The starting design is a helical minibinder of 84 residues, set against the N-acetyltransferase YhbS from Pseudonocardia alni.

Target: MTPTNNTTMTLRVGTADDDKAIDKILTDVGLDPFDFSRLSVYHRIVALDEDGVLVGFIDGRFDVPIPDRATLAGVPGPQAWGSLIAVAPDRQRGGAAKLLLRALLEESQRRGCIYFSAMVSGHDDPAQRRAFFQAVGLEDLVPGVPDDIVGAPIEDVLRRLD

Starting binder: SNMEEFEKALKNLKKYFSDEILEVMKEGFEYLLEKEEDAEKDAEYIIKKMKEVKTEKDALKIVKNFFPSAVRYGGNISKLFKKK

Folding the sequences together gives this model.
């Protein structure tokens, strides 16, 4: 692999003008085109290469409440939620996913979130998504019980991403 | 009202989710209405998408994207859906 293309990426907040490029990435990775990005509660970050080509994106939310009925005691609220992350297939080994996740988590800290969760199942490639999140320190919510949700304190994930 | 329209849309989801999960979704919707600056616009969009659900895959997209508190409550996908 040539390390030529992935050390100089620009991140910015996504806009509606990005929707077509994002739909293409979703199609290319085997996911349905995503039409839920229009909610005001989503925060979208896109990654661009040196030529301004969109290579990946992340959608997340802040201030996700913990319902009274949740089995997770002691998880501080509000928490950040990772809804979707995807990188173009030919760019996936260049670090874009980690940069996107770092940027979302830094924004989450600015908003007062302490904990980050993401769903690893319900996608075409749950094992790959689980492996990505576990490599950066997310764990099953109940130790020893495989779960469709992984999470970790934001500070721990950011430390791991350095 | 957005609550009345939400209740109508929630009926479309009853065949996919237990009453317990539907109640957590309702709590999440109420939280959105209370806390978000553009709550009315988001509520209308969520209701529209809930009415369009036709499959378990559609229903999962709704819960995952609009009601993460219900996902946290259930813990995994099999616990989100009605018992068989």
């Amino acid at each position: 692999m040539t390390p030529t293309n992935n050390t100089t990426m620009t991140l910015r907040v996504g806009t509606a003008d990005d929707d077509k490029a994002i739909d293409k990435i979703l199609t290319d990775v085997g996911l349905d085109p995503f039409d839920f990005s229009r909610l005001s509660v989503y925060h979208r970050i896109v990654a661009l290469d040196e030529d301004g080509v969109l290579v990946g994106f992340i959608d997340g939310r802040f201030d996700v409440p913990i319902p009274d009925r949740a089995t997770l005691a002691g998880v501080p609220g509000p928490q950040a939620w990772g809804s979707l992350i995807a990188v173009a297939p030919d760019r996936q080994r260049g670090g874009a996913a980690k940069l996107l996740l770092r940027a979302l988590l830094e924004e989450s800290q600015r908003r007062g979130c302490i904990y980050f969760s993401a769903m690893v199942s319900g996608h075409d490639d749950p094992a790959q998504r689980r492996a990505f999140f576990q490599a950066v320190g997310l764990e099953d919510l109940v130790p020893g019980v495989p779960d469709d949700i992984v999470g970790a304190p934001i500070e721990d994930v950011l430390r791991r991403l350095d | 009202s957005n609550m009345e329209e939400f209740e109508k849309a929630l009926k479309n989801l009853k065949k996919y989710f237990s009453d317990e999960i539907l109640e957590v979704m309702k709590e999440g919707f109420e939280y959105l209405l209370e806390k978000e600056e553009d709550a009315e616009k988001d509520a209308e969009y969520i209701i529209k998408k809930m009415k369009e659900v036709k499959t378990e895959k559609d229903a999962l997209k709704i819960v995952k994207n609009f009601f993460p508190s219900a996902v946290r409550y259930g813990g995994n996908i099999s616990k989100l859906f009605k018992k068989k």

The binder's third and fourth helices cover the target's Phe36 and Leu39, with lysines reaching the target's Asp32. Its fifth helix lies over the target's Trp81 and Pro67, and the following loop meets the target's Met119 and Asp148. All structures and effects on binding described here come from computer prediction, not measurement.

## Design 1: Glu27Asp/Ser69Trp/Gly75Lys/Ile77Tyr

For binding to the target, Glu27Asp/Ser69Trp/Gly75Lys/Ile77Tyr is predicted to be harmful. Asp27 keeps the salt bridge to the target's Arg69, Trp69 shifts from the target's Pro67 to Val64, and Lys75 only grazes the surface. Tyr77 loses isoleucine's packing against the target's Met119, Ser121 and Asp148. No single mutation can be blamed, and the starting design stays.

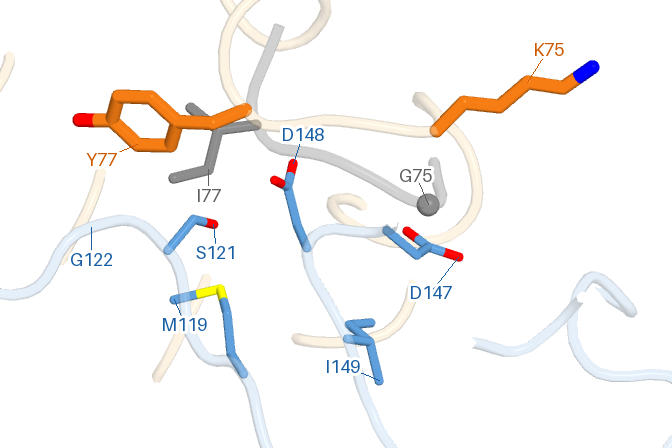
Ile77Tyr and Gly75Lys near the target's Met119 and Asp148, with old side chains gray, new ones orange and target residues blue. In every panel, a dashed line is a polar contact in that particular model; a bond that most other predictions lack is treated as absent in the text.

## Design 2: Tyr45Phe

Carrying Tyr45Phe, the binder is essentially unchanged in predicted binding. Removing the hydroxyl from this third-helix residue costs a hydrogen bond to the backbone of the target's Asp35, but the ring packs against that residue and Leu39. The bond seems dispensable. The mutation is not kept.

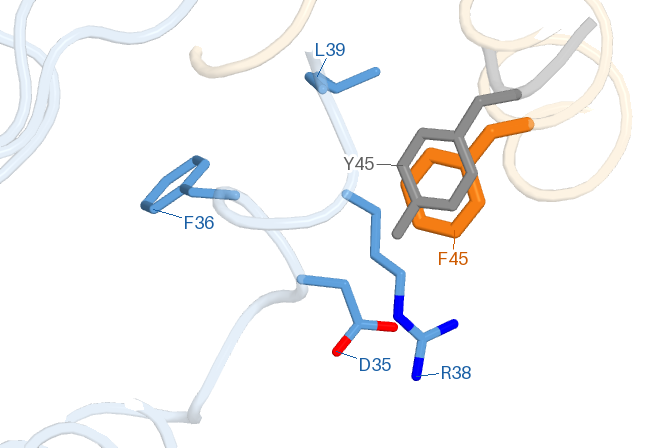
Tyr45Phe beside the target's Asp35, Phe36 and Leu39.

## Design 3: Pro68Trp/Val71Phe

With Pro68Trp/Val71Phe applied, binding is presumably reduced. In the fifth helix, Trp68 loses proline's contact with the target's Val64, while Phe71 trades the target's Trp81 for Met119. Large rings may fit poorly where compact side chains sat, and the pair is dropped.

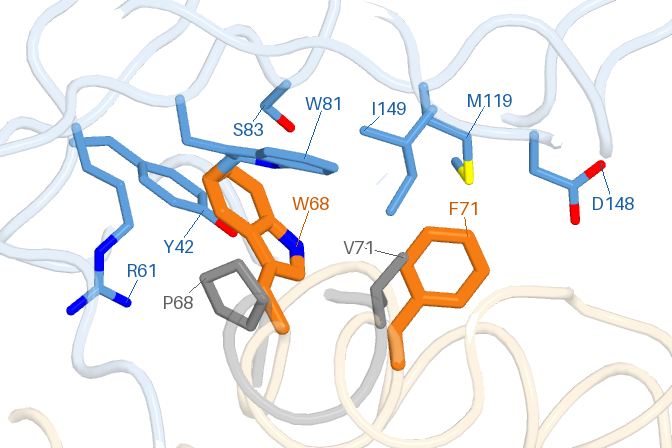
Pro68Trp and Val71Phe around the target's Arg61, Trp81 and Met119.

## Design 4: Tyr31Arg/Arg72Leu

Tyr31Arg/Arg72Leu is predicted to benefit binding. Arg31, in the second helix, rests on the target's Pro65 as tyrosine did. Leu72 gives up arginine's hydrogen bonds to the target's Gln79 and Ser117 and packs against Pro67 and Trp81, a greasy surface that plausibly suits leucine. The binder's Leu60 also gains the target's Met119. The pair shares the credit and becomes the best design so far.

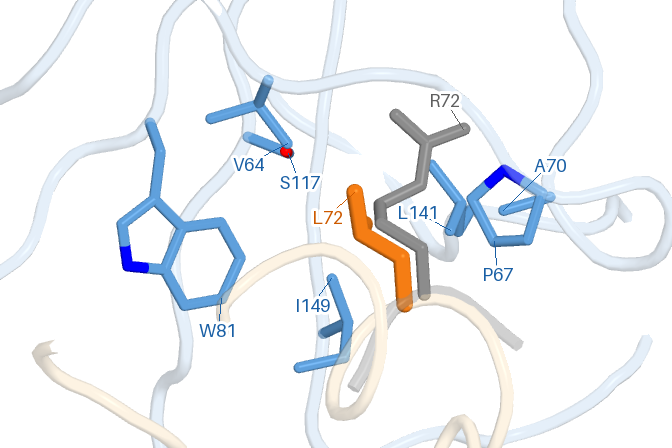
Arg72Leu near the target's Pro67, Trp81 and Ser117.

## Design 5: Val71Trp/Gly75Asn

Carrying Val71Trp/Gly75Asn, the binder is impaired in modelled binding relative to the best design so far. Trp71 touches the same target residues as valine (Trp81, Met119 and Ile149), and Asn75 reaches the target's Val145. However, the binder's Lys64 loses its backbone hydrogen bond to the target's Trp81, and the new Leu60 contact disappears. Added bulk may displace these neighbors. Neither mutation stays.

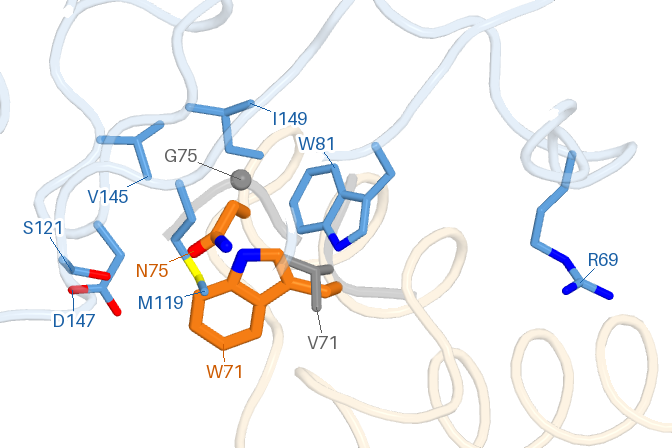
Val71Trp and Gly75Asn near the target's Trp81, Met119 and Val145.

## Design 6: Lys57Arg

With Lys57Arg applied, binding is presumably maintained. Either positive side chain forms a salt bridge from the fourth helix to the target's Asp32, so they appear interchangeable. Lysine stays.

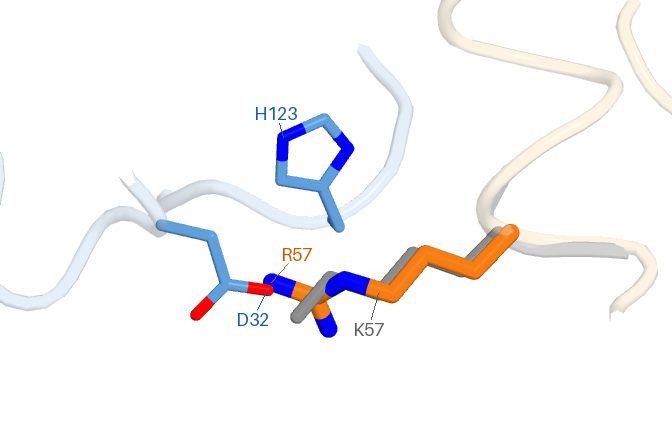
Lys57Arg beside the target's Asp32 and His123.

## Design 7: Ser69Asp/Leu72Arg

Ser69Asp/Leu72Arg is computed to harm binding. Asp69 loses serine's hydrogen bond to the backbone of the target's Pro65, which a carboxylate cannot donate. Arg72 regains its bonds to the target's Gln79 and Ser117 but leaves Pro67, and the binder's Leu60 and Lys64 suffer the same losses as in design 5. The restored bonds apparently do not compensate, and both mutations are discarded.

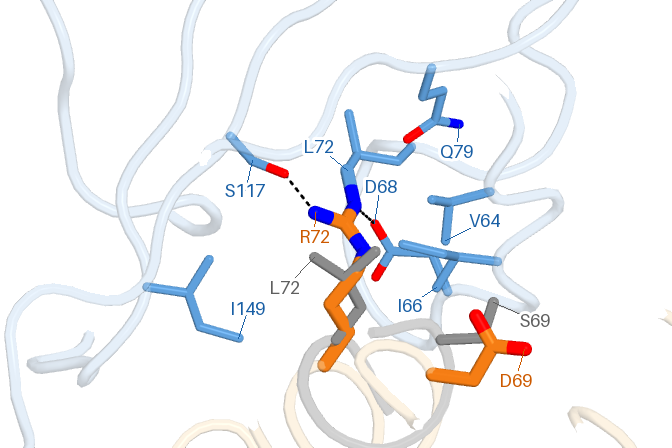
Leu72Arg and Ser69Asp near the target's Val64, Gln79 and Ser117.

## Design 8: Asn65Phe

Carrying Asn65Phe, the binder is expected to bind less well. Asn65, in the fourth helix, hydrogen-bonds to the target's Ser83 and, through its backbone, to Tyr42. Phenylalanine packs against the target's Phe36, Leu39 and Tyr42 but makes neither bond. Despite its aromatic surroundings, this position seems to need a small polar group, so asparagine stays.

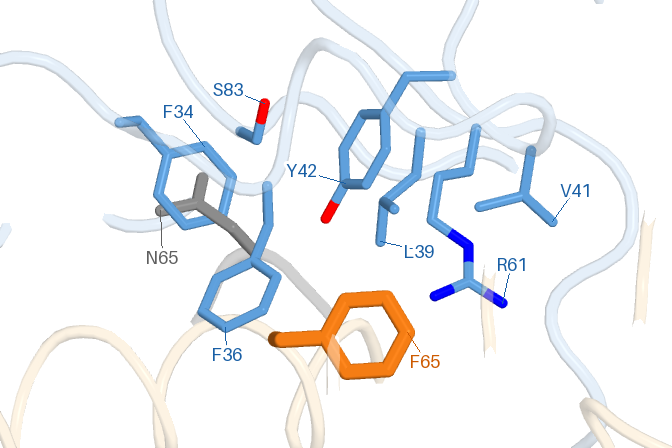
Asn65Phe among the target's Phe36, Tyr42 and Ser83.

## Design 9: Pro68His/Tyr73Met

With Pro68His/Tyr73Met applied, binding is presumably much reduced. The binder adopts a different pose: His68 leaves proline's site on the target's Arg61, Val64 and Trp81 for Phe34 and His123, and Met73 moves from the target's Pro67 to Trp81. The rigid proline may help seat the fifth helix, though it is not changed alone. The pair is rejected.

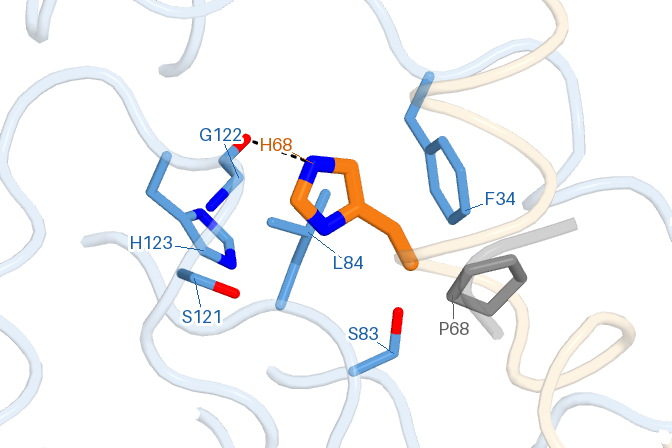
Pro68His near the target's Phe34 and His123, with the old binder laid onto the new pose.

## Design 10: Ile77Thr

For binding to the target, Ile77Thr is predicted to be beneficial. Isoleucine in this loop packed against the target's Met119, Ser121 and Asp148, with a backbone hydrogen bond to the last. Threonine sheds the packing and hydrogen-bonds to the target's Asp148; a small hydroxyl-bearing side chain probably suits that acidic neighbor. This is now the best design so far.

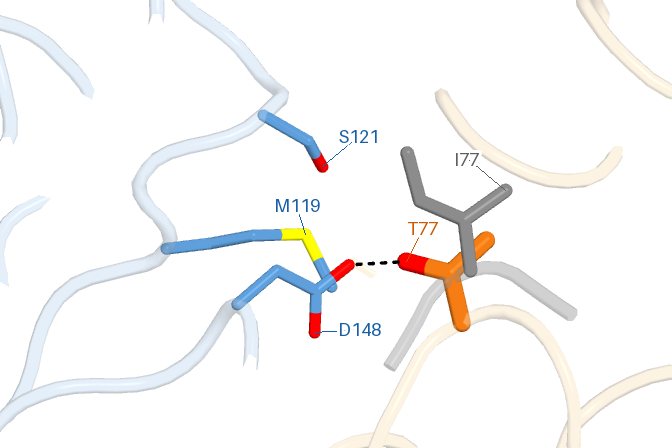
Ile77Thr beside the target's Met119, Ser121 and Asp148.

## Design 11: Lys49Leu

Carrying Lys49Leu, the binder is impaired in predicted binding. Lysine's long chain lay against the target's Phe36, whereas leucine touches Phe34. Nearby in the third helix, the binder's Ile46 loses the target's Leu39, suggesting that the branched replacement unsettles this helix's fit. Lysine is retained.

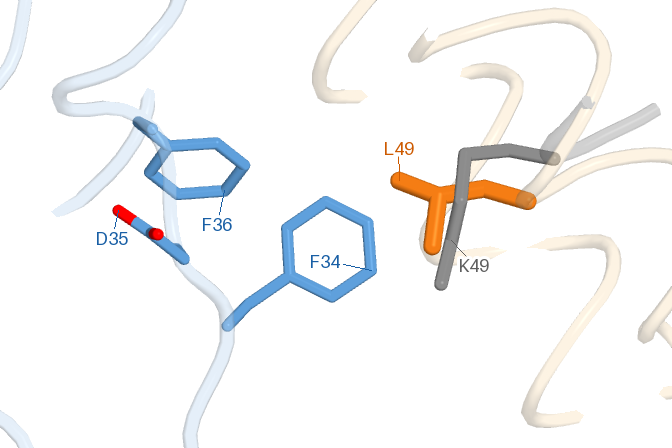
Lys49Leu near the target's Phe34, Asp35 and Phe36.

## Design 12: Thr77Phe

With Thr77Phe applied, binding is presumably reduced sharply. Phenylalanine recovers packing on the target's Met119 and has a backbone bond to Asp148, but offers no hydroxyl. The binder's Asn65 also loses a backbone bond to the target's Arg61. As with isoleucine and tyrosine, a larger side chain appears unhelpful here, and threonine stays.

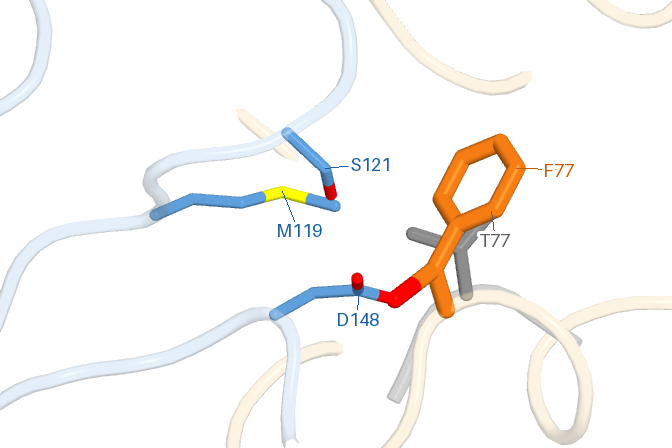
Thr77Phe beside the target's Met119 and Asp148.

## Design 13: Tyr45Gln/Gly75Leu

Tyr45Gln/Gly75Leu is predicted to be very harmful to binding. Gln45 still touches the target's Leu39 but loses tyrosine's hydrogen bonds to Asp35. Leu75 packs against the target's Ile149, while the binder's Leu72 slips off the target's Pro67. Since design 2 tolerated losing the hydroxyl, the missing ring or the replaced loop glycine is a likelier cause. Both mutations are dropped.

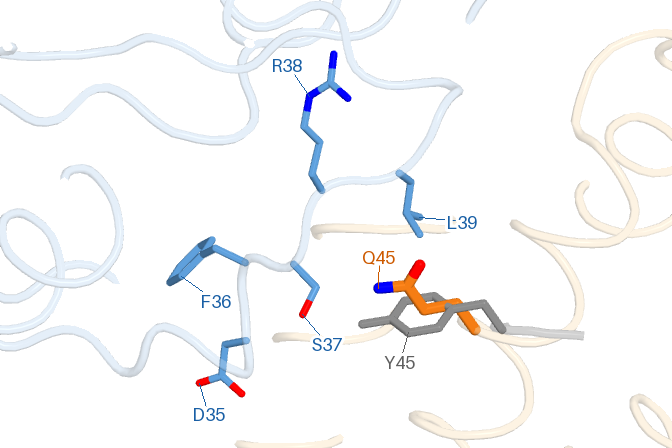
Tyr45Gln beside the target's Asp35, Phe36 and Leu39.

## Design 14: Ile62Tyr/Leu72Lys

Carrying Ile62Tyr/Leu72Lys, the binder is severely impaired in modelled binding. Ile62, in the fourth helix, packed against the target's Phe36; tyrosine finds no lasting contact. Lys72, like arginine, bonds to the target's Gln79 and Ser117 and abandons Pro67. Either loss of nonpolar packing could matter, and neither mutation is kept.

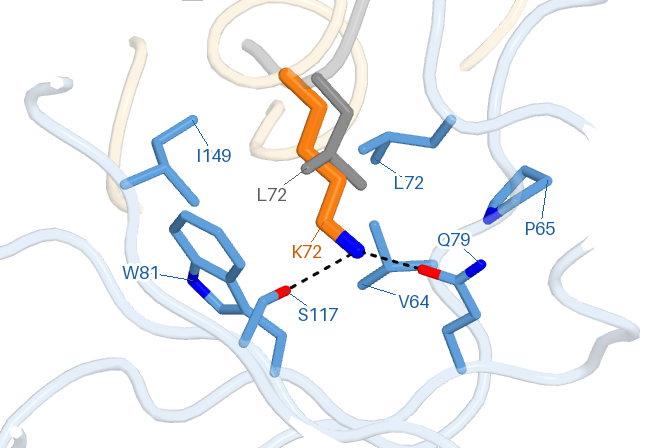
Leu72Lys near the target's Gln79, Trp81 and Ser117.

## Design 15: Leu32Tyr/Tyr45Phe/Tyr73Ala/Asn76Ser

With Leu32Tyr/Tyr45Phe/Tyr73Ala/Asn76Ser applied, binding is presumably enhanced. The binder's Leu32 had no lasting target contact, but tyrosine reaches from the second helix to pack against the target's Leu39 and Val41 and hydrogen-bond to Arg61. Phe45 exchanges its bonds to the target's Asp35 for packing on Asp35 and Phe36. Ala73 keeps the target's Pro67, and Ser76 keeps Asp147. Tyr32 is a tempting explanation but is never tested alone. All four enter the best design so far.

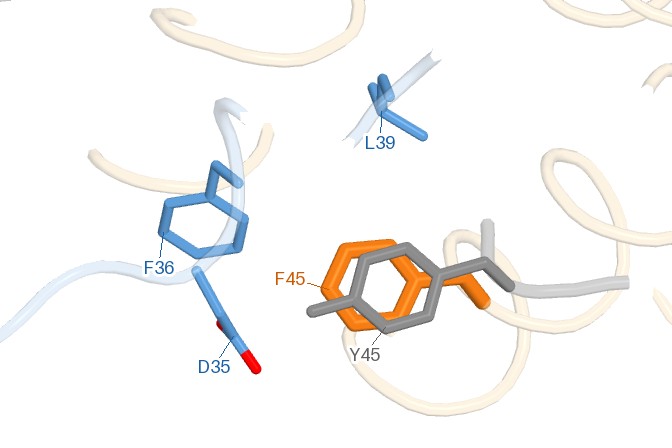
Tyr45Phe against the target's Asp35, Phe36 and Leu39.

## Design 16: Phe66Ala/Ser69Asp

For binding to the target, Phe66Ala/Ser69Asp is predicted to be inconsequential. Ala66 loses the ring's packing on the target's Phe36 and Leu39, showing only a backbone bond to Arg61. Asp69 touches the target's Pro65 without serine's hydrogen bond. The contacts do not explain why these losses are tolerated. The pair is not adopted.

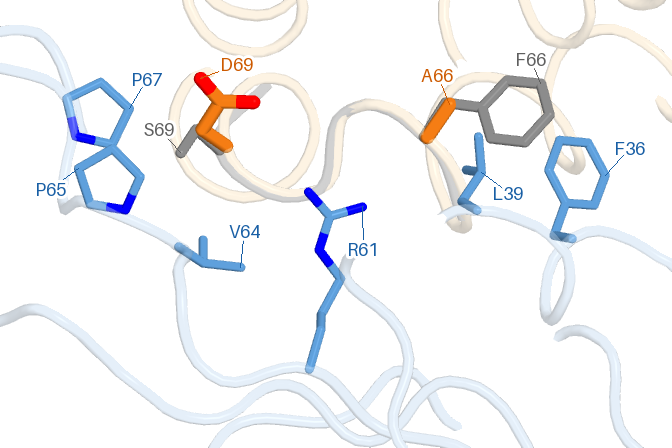
Phe66Ala and Ser69Asp near the target's Phe36, Leu39 and Pro65.

## The final design

The best overall is design 15, carrying Tyr31Arg/Leu32Tyr/Tyr45Phe/Arg72Leu/Tyr73Ala/Asn76Ser/Ile77Thr. Its interface is confidently modelled, and its predicted binding is far better than the starting design's.

Final binder: SNMEEFEKALKNLKKYFSDEILEVMKEGFERYLEKEEDAEKDAEFIIKKMKEVKTEKDALKIVKNFFPSAVLAGGSTSKLFKKK

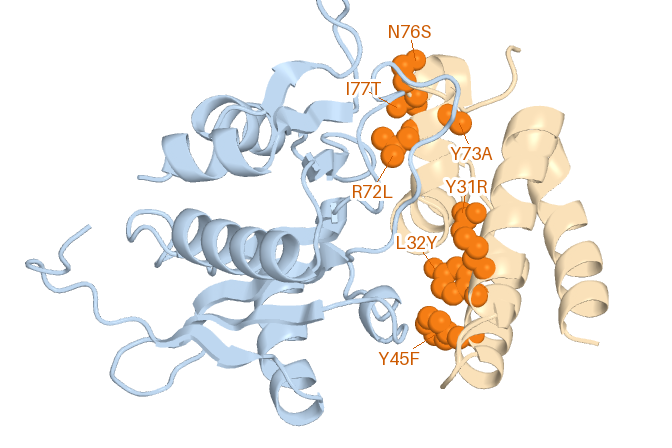
The final complex, with the target pale blue, the binder pale orange and side chains that differ from the start as orange spheres.

The predictions favor covering two nonpolar patches on this target. Around the target's Phe36 and Leu39, the preferred binder has an aromatic ring at 45, lysine at 49, isoleucine at 62 and tyrosine at 32. Around the target's Trp81 and Pro67, it has compact Pro68 and Val71 and nonpolar Leu72. Most of these preferences rest on combined mutations.

Single mutations give firmer support for small polar side chains at binder positions 65 and 77: asparagine facing the target's Ser83, and threonine facing its Asp148. Either lysine or arginine serves at binder position 57, opposite the target's Asp32.

The predictions disfavor phenylalanine at binder positions 65 and 77 and leucine at 49. Less certainly, they argue against large rings at 62, 68 or 71, replacing Gly75, and long positive side chains at 72, even though those form hydrogen bonds.